A minibinder against a DUF6265 domain-containing protein

The target was a DUF6265 domain-containing protein from a Flavobacteriales bacterium.

Target sequence (possibly a single domain): MWHRWHLAFVISIACSSTDRSGRDPAADHRPTGTPVNVTDLFGQWVDHQDNGRTQVHEHWSRSADGTPSGLGFVLSGQDTIHIEHIALLTVRDTLHYAVSIGRHGGQATLFKLVHDRDSLVFTNPTHDMPQRIVYVPQGPEAWHVIVSGTQQGHRAEDHYHFERVRQEDQTP

Starting binder sequence: MSKEEKVKKAFKQLTKDAKNILNLEDEKARKLVEMMEKWAESGKEITLEQLEEVLEKLEDLEEEFGVAAAVLIELIEEIIEKKK

Co-folded model of the target and the binder:
Amino acid sequence: MWHRWHLAFVISIACSSTDRSGRDPAADHRPTGTPVNVTDLFGQWVDHQDNGRTQVHEHWSRSADGTPSGLGFVLSGQDTIHIEHIALLTVRDTLHYAVSIGRHGGQATLFKLVHDRDSLVFTNPTHDMPQRIVYVPQGPEAWHVIVSGTQQGHRAEDHYHFERVRQEDQTP
Amino acid sequence: MSKEEKVKKAFKQLTKDAKNILNLEDEKARKLVEMMEKWAESGKEITLEQLEEVLEKLEDLEEEFGVAAAVLIELIEEIIEKKK
Repeated sequence: MWHRWHLAFVISIACSSTDRSGRDPAADHRPTGTPVNVTDLFGQWVDHQDNGRTQVHEHWSRSADGTPSGLGFVLSGQDTIHIEHIALLTVRDTLHYAVSIGRHGGQATLFKLVHDRDSLVFTNPTHDMPQRIVYVPQGPEAWHVIVSGTQQGHRAEDHYHFERVRQEDQTP
Repeated sequence: MSKEEKVKKAFKQLTKDAKNILNLEDEKARKLVEMMEKWAESGKEITLEQLEEVLEKLEDLEEEFGVAAAVLIELIEEIIEKKK
């Protein structure tokens, strides 16, 4: 199984009781909210976890053919312990979040865009884990990413709080 | 819808997806898409041998096209499973 970055890595310390789920009145209606633009993903982003001992990175750019593409990787100290390649591709006339470990011989998993107001929501209900990936913009300098699903009857959620990397930290 | 109609419809859609996400300035990618278009438009049943040939050519493109080829490979493998 390739997606170790959201499955076995449980950071219990990250259970700070966040109240961002606030109480909002349920909105039942046709398309409300602010469209989320995928081009706002471009840049280098990091979530410093475990007092900086673990760093989760997402580097997003436009590939030569114009495709929004991401590189997700996890550092433990100076060691890279996980790498994923991501592309936003139009498949069957709908945008999909496509994830592959390694570019050759790897399997690609597709998550279909199902919602793009206030957040980007990608789902794959038949995938073992996760079934849902959510990108919530937090102003121009941050993203809250939520990776979730049910595995063997148990619900799990992983939260990533990405902040834009400073210039001196963006070395290739 | 019959199994064969489902396979044909899925193959036609895969052809559109391949055309959309591969860089057709690349000669190999263009030839592959042209072959798929010819078969999708033929009106004939898509054979397992044809599906496996498309898979093989997509695997040849995987090094150059990365995630885009990997996606198409997953999609055609789904079609192959339906055909079997």

Every structure and outcome below came from computation, and none was measured in an experiment.

1. The change Glu62→His replaced an acidic residue in binder helix 3 that grazed the target at Arg103, His104, Gly105 and Gly106. The mutant was predicted to bind more weakly than the starting design, which remained the running best. It could not be placed reliably on the target, so its contacts were unknown. A negative charge may have suited the surroundings of target Arg103, though such light contact was thin evidence.

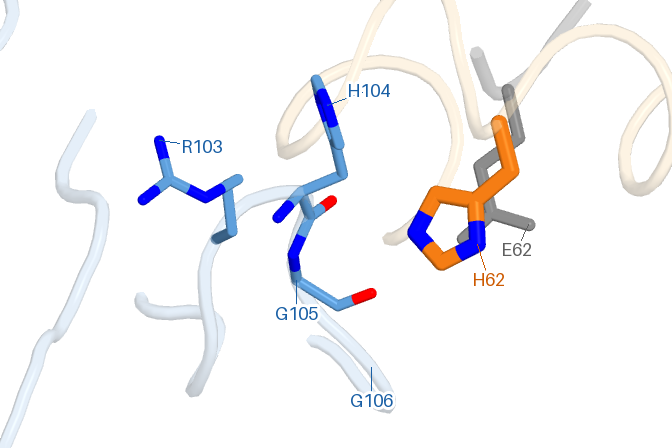
Binder change Glu62→His beside target Arg103, His104, Gly105 and Gly106, with the old side chain in gray, the new one in orange and target residues in blue. The close-ups each come from a single predicted structure, whose polar contacts are dashed; the description keeps to bonds found in a majority of the models.

2. In binder helix 4, Val71→Leu lengthened a side chain that rested against target Leu89 and Leu110. The result was a large predicted loss, and valine was kept. No dependable binding arrangement emerged for the mutant. Both residues are hydrophobic, so the likely problem was shape: leucine may have been too long for the space beside the two target leucines.

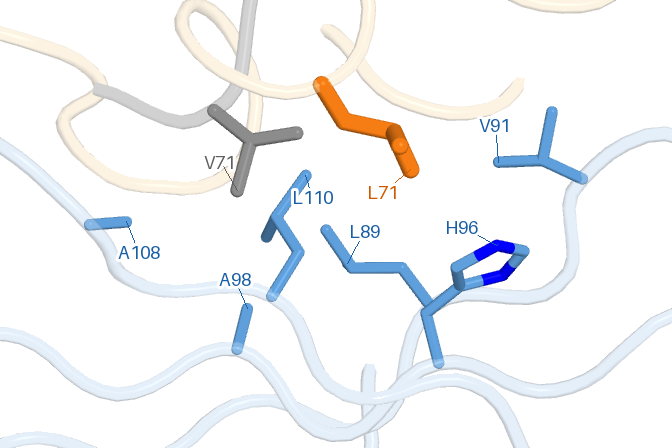
Binder change Val71→Leu with nearby target residues, including Leu89, Ala98 and Leu110.

3. Val67→Ile added one carbon to a residue of binder helix 4 that touched target His85, Ala87 and Ala98. This mutant was predicted to bind more tightly and became the running best. Isoleucine kept the contact with target Ala98 and reached Val99 and Ser100 in place of His85 and Ala87. The larger side chain probably covered this part of the target's strands more fully while preserving valine's β-branched shape.

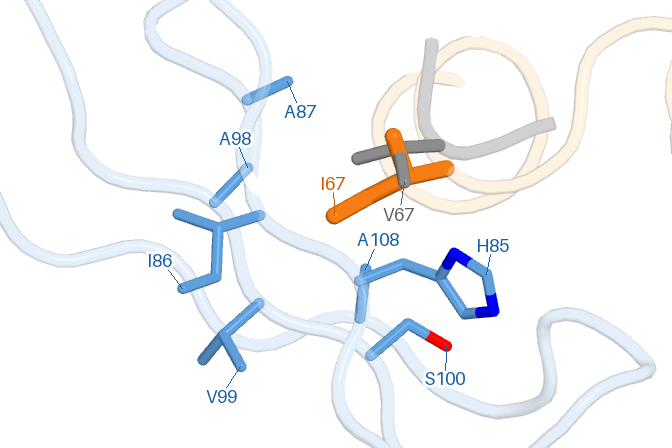
Binder change Val67→Ile among target residues including His85, Ala87, Ala98, Val99 and Ser100.

4. Ile21→Met put an unbranched side chain in binder helix 1, where isoleucine lay against target Leu89. The change was predicted to be harmful and was dropped. Methionine still touched target Leu89, so the contacts did not explain the loss. Its greater flexibility may have made it costlier to hold in place.

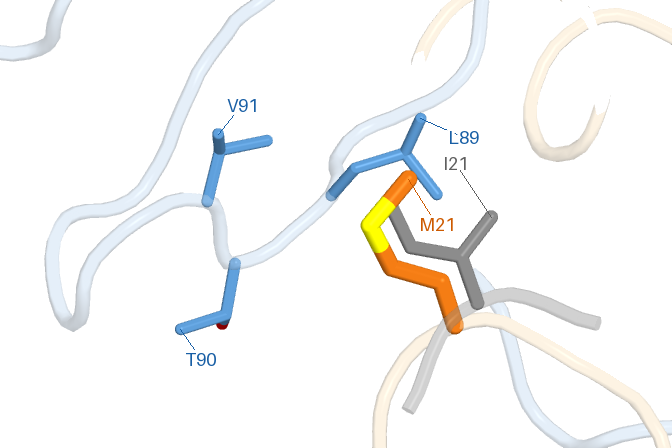
Binder change Ile21→Met near target Leu89, Thr90 and Val91.

5. Gln13→Glu turned an amide into a carboxylate in binder helix 1, where glutamine leaned on target Arg92. The mutant was expected to be a much weaker binder, and the running best stood. Glutamate did form a salt bridge with target Arg92, which left the loss unexplained by contacts alone. One possibility was that the ion pair failed to repay the cost of stripping water from a charged group.

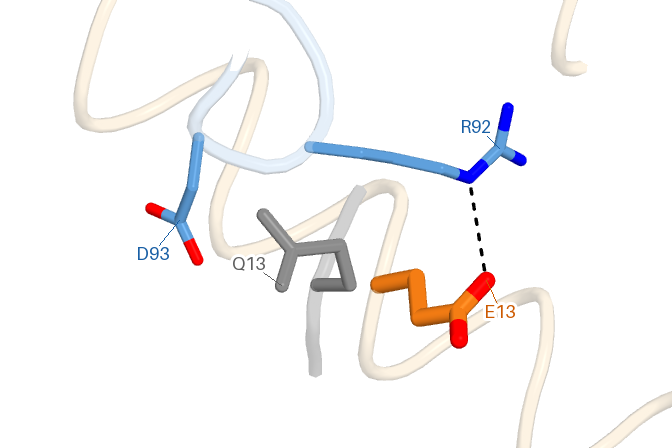
Binder change Gln13→Glu beside target Arg92 and Asp93.

6. This mutant combined Lys6→Glu and Leu14→Phe in binder helix 1 with Phe65→His in helix 3. None of the original residues made lasting contact with the target. Together the changes gave a predicted gain, and all three entered the running best. The new residues made no lasting contact either. An indirect effect on helix packing or overall charge was plausible, but no single change could be credited.

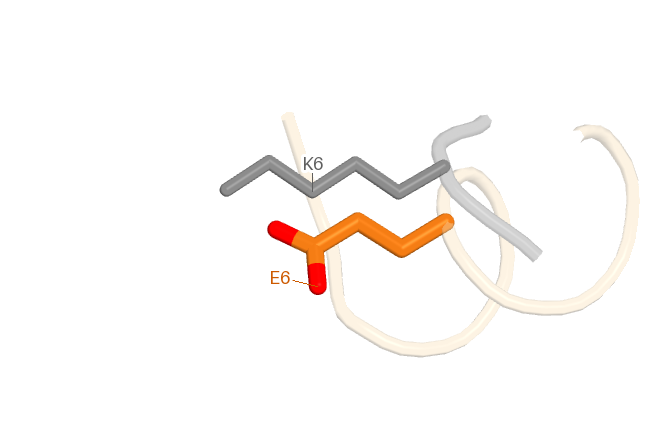
Binder change Lys6→Glu, with no target residue close enough to be drawn.

7. Glu62→Leu in binder helix 3 was combined with Ile67→Leu and Val71→Ile in helix 4. In the running best, Glu62 brushed target His104, Gly105 and Gly106; Ile67 touched target Ile86, Ala98, Val99 and Ser100; and Val71 met target Leu89 and Leu110. The combination was predicted to destabilize the complex and was not retained. Leu62 had no persistent partner, Leu67 traded target Ser100 for Ala87, and Ile71 kept target Leu110 but left Leu89 for Ala98 and Ala108. The rearranged hydrophobic surface may have fitted less well, although the three effects could not be separated.

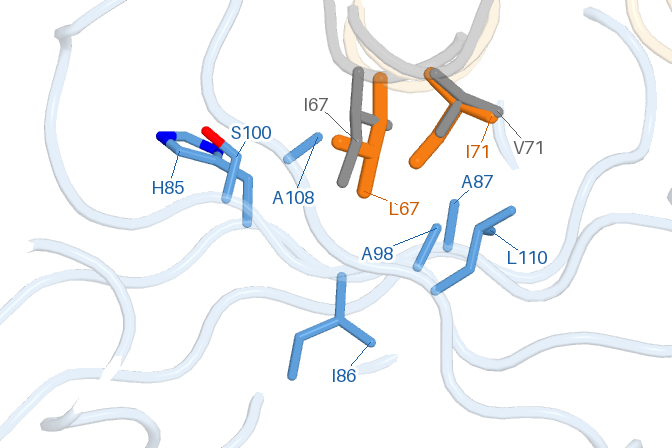
Binder changes Ile67→Leu and Val71→Ile with target residues including Ile86, Ala87, Ala98, Ser100, Ala108 and Leu110.

8. Asp17→Tyr introduced an aromatic ring into binder helix 1, where aspartate touched target Val91 and hydrogen-bonded to the backbone of target Arg92. Binding was predicted to be far weaker, so aspartate stayed. The mutant's position on the target was too uncertain to assign contacts. Loss of the backbone hydrogen bond was a likely cause, perhaps compounded by the bulk of the ring.

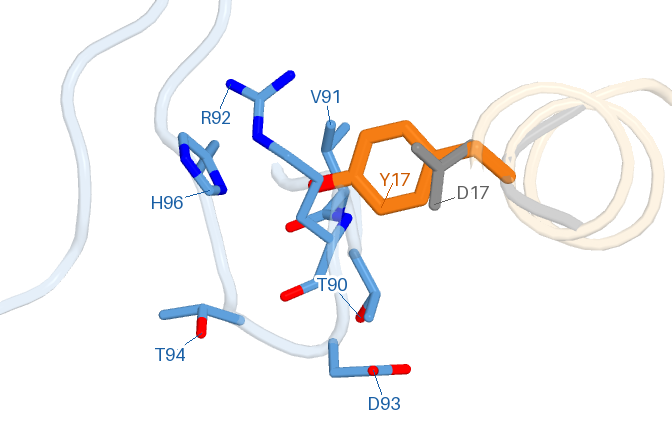
Binder change Asp17→Tyr, overlaid on the earlier design's pose, near target residues including Val91, Arg92 and Asp93.

9. Asp17→Ala trimmed the same binder residue to a methyl group, removing the carboxylate from its place by target Val91 and the Arg92 backbone. This too brought a large predicted loss and was discarded. Again no reliable complex was obtained. Since a small replacement and a large one both fared poorly, the aspartate's hydrogen bond offered a better common explanation than crowding.

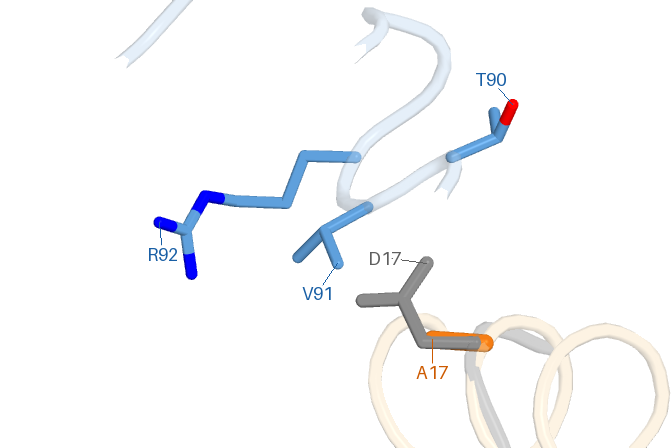
Binder change Asp17→Ala, overlaid on the earlier design's pose, with target Thr90, Val91 and Arg92.

10. Lys16→Tyr replaced a residue of binder helix 1 that formed a salt bridge with target Asp93. The change was predicted to destabilize the complex greatly, leaving the running best as it was. Tyrosine only skimmed target Asp93. Its neutral ring presumably could not replace the attraction between lysine and this acidic loop residue.

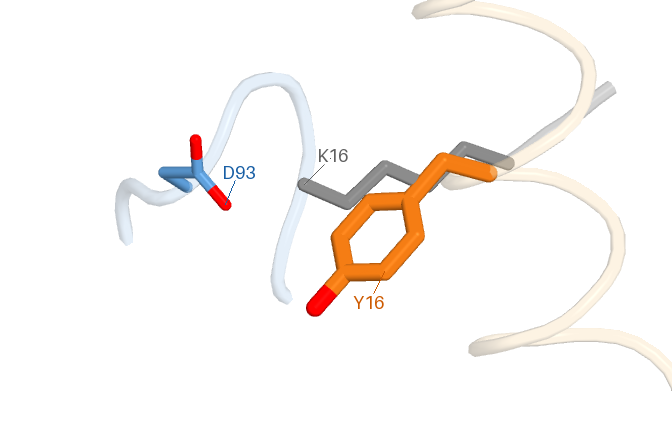
Binder change Lys16→Tyr beside target Asp93.

11. Glu74→Asp shortened an acidic side chain in binder helix 4 that lay against target Gln107 in the running best. The mutant was expected to be a weaker binder and was set aside. Aspartate lost that contact and made only a glancing one with target Ala108. With the charge unchanged, reduced reach was a likely cause, and aspartate's lower helix propensity may have contributed.

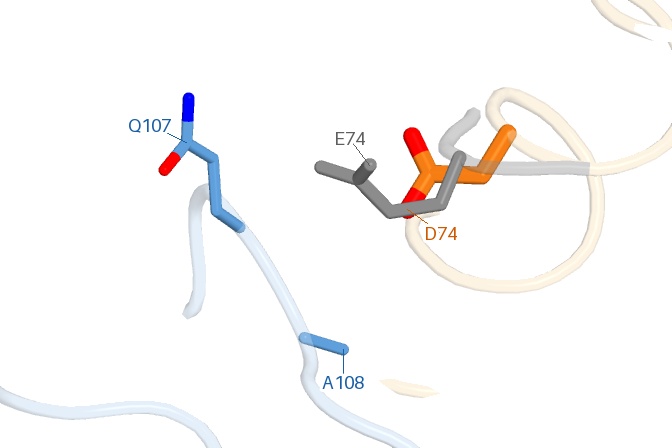
Binder change Glu74→Asp near target Gln107 and Ala108.

12. Ile67→Val restored the starting residue in binder helix 4, where isoleucine contacted target Ile86, Ala98, Val99 and Ser100. A predicted loss followed, and isoleucine was retained. Valine returned to its original target partners, His85, Ala87 and Ala98. This supported the inference that isoleucine's extra reach helped, even with the changes at binder positions 6, 14 and 65 present.

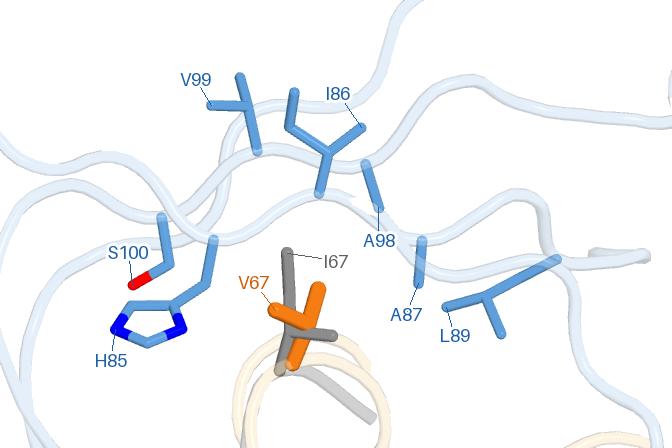
Binder change Ile67→Val among target residues including His85, Ile86, Ala87, Ala98, Val99 and Ser100.

13. Met1→Asp at the binder's amino terminus accompanied Gln13→Glu in helix 1 and Glu74→Ala in helix 4. Met1 had no regular target partner, whereas Gln13 touched target Arg92 and Glu74 touched target Gln107. The mutant was predicted to bind much more weakly, and none of its changes was kept. Neither Asp1 nor Glu13 held a stable contact, and Ala74 scarcely reached target Ala108. Gln13→Glu was a plausible contributor, given its earlier large predicted loss alone, but its share here was not isolated.

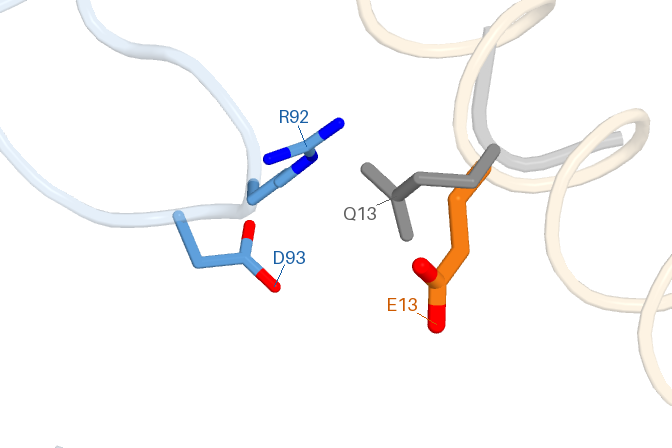
Binder change Gln13→Glu with target Arg92 and Asp93.

14. Lys16→Met placed an uncharged chain of similar shape in binder helix 1, where lysine paired with target Asp93. The change was predicted to be very harmful and was not carried forward. Methionine made no sustained contact with the target. Together with the tyrosine mutant, this suggested that the position depended on positive charge more than on size.

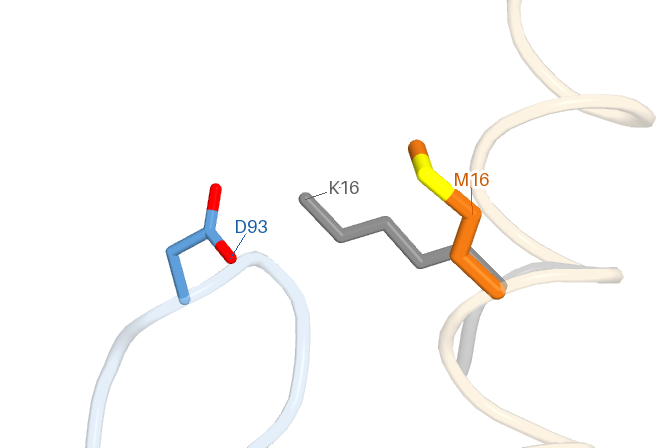
Binder change Lys16→Met beside target Asp93.

15. Ala68→Lys introduced a long, basic side chain into binder helix 4, where alanine only just reached target Leu89. The change was predicted to stabilize the complex, and the mutant became the running best. Lysine formed a salt bridge with target Asp65, hydrogen-bonded to target Thr67, and lay against both Thr67 and Leu89. Binder Leu75 also gained a contact with target Val91. Lysine probably suited the site because its hydrocarbon stem could cover the leucine while its charged tip reached the polar residues beyond.

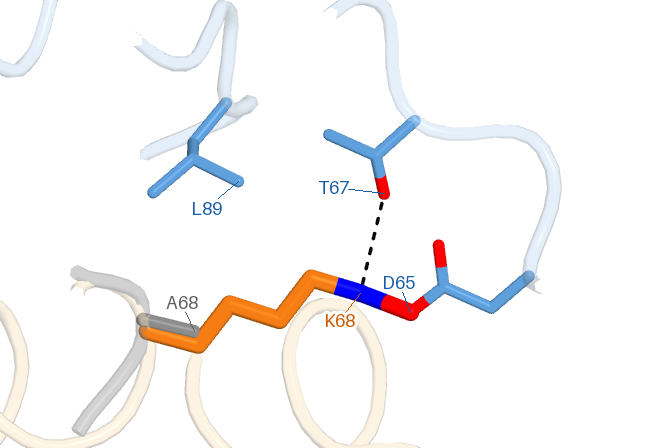
Binder change Ala68→Lys with target Asp65, Thr67 and Leu89.

Mutant 15 was the best design overall. It carried Lys6→Glu, Leu14→Phe, Phe65→His, Val67→Ile and Ala68→Lys, and was predicted to bind far more tightly than the starting design, with a confidently modelled interface.

Final binder sequence: MSKEEEVKKAFKQFTKDAKNILNLEDEKARKLVEMMEKWAESGKEITLEQLEEVLEKLEDLEEEHGIKAAVLIELIEEIIEKKK

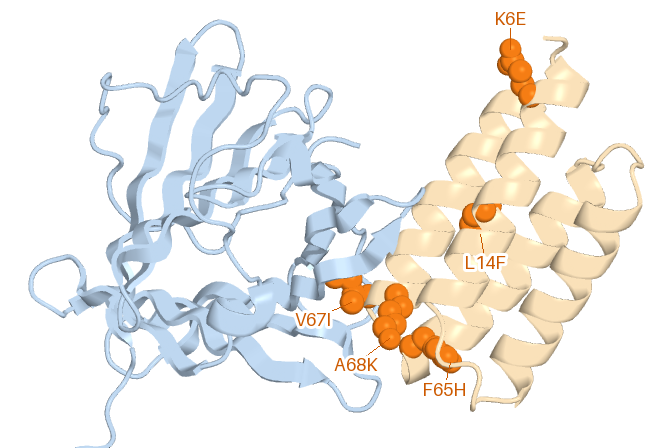
The whole final complex, with the target in pale blue, the binder in pale orange and side chains that differ from the start as orange spheres.

The predictions favored a binder that laid closely fitting hydrophobic side chains from helix 4 across the target's strands. Isoleucine was preferred to valine at position 67, against target Ile86, Ala98, Val99 and Ser100. Compact valine suited position 71, against target Leu89 and Leu110, while Leu75, which was never varied, covered target Val91 and Leu110.

Around this patch, the predictions favored specific polar residues on the binder: lysine at 68 for target Asp65 and Thr67, lysine at 16 for target Asp93, aspartate at 17 for the backbone of target Arg92, and neutral glutamine at 13 against that same arginine. Glutamate was preferred at 74, near target Gln107 and Ala108.

The changes most worth avoiding, judged by their large predicted losses, were removing the charge of binder Lys16, replacing Asp17, putting glutamate at 13 and putting leucine at 71. Methionine at 21, histidine at 62 and aspartate at 74 carried smaller but clear predicted costs.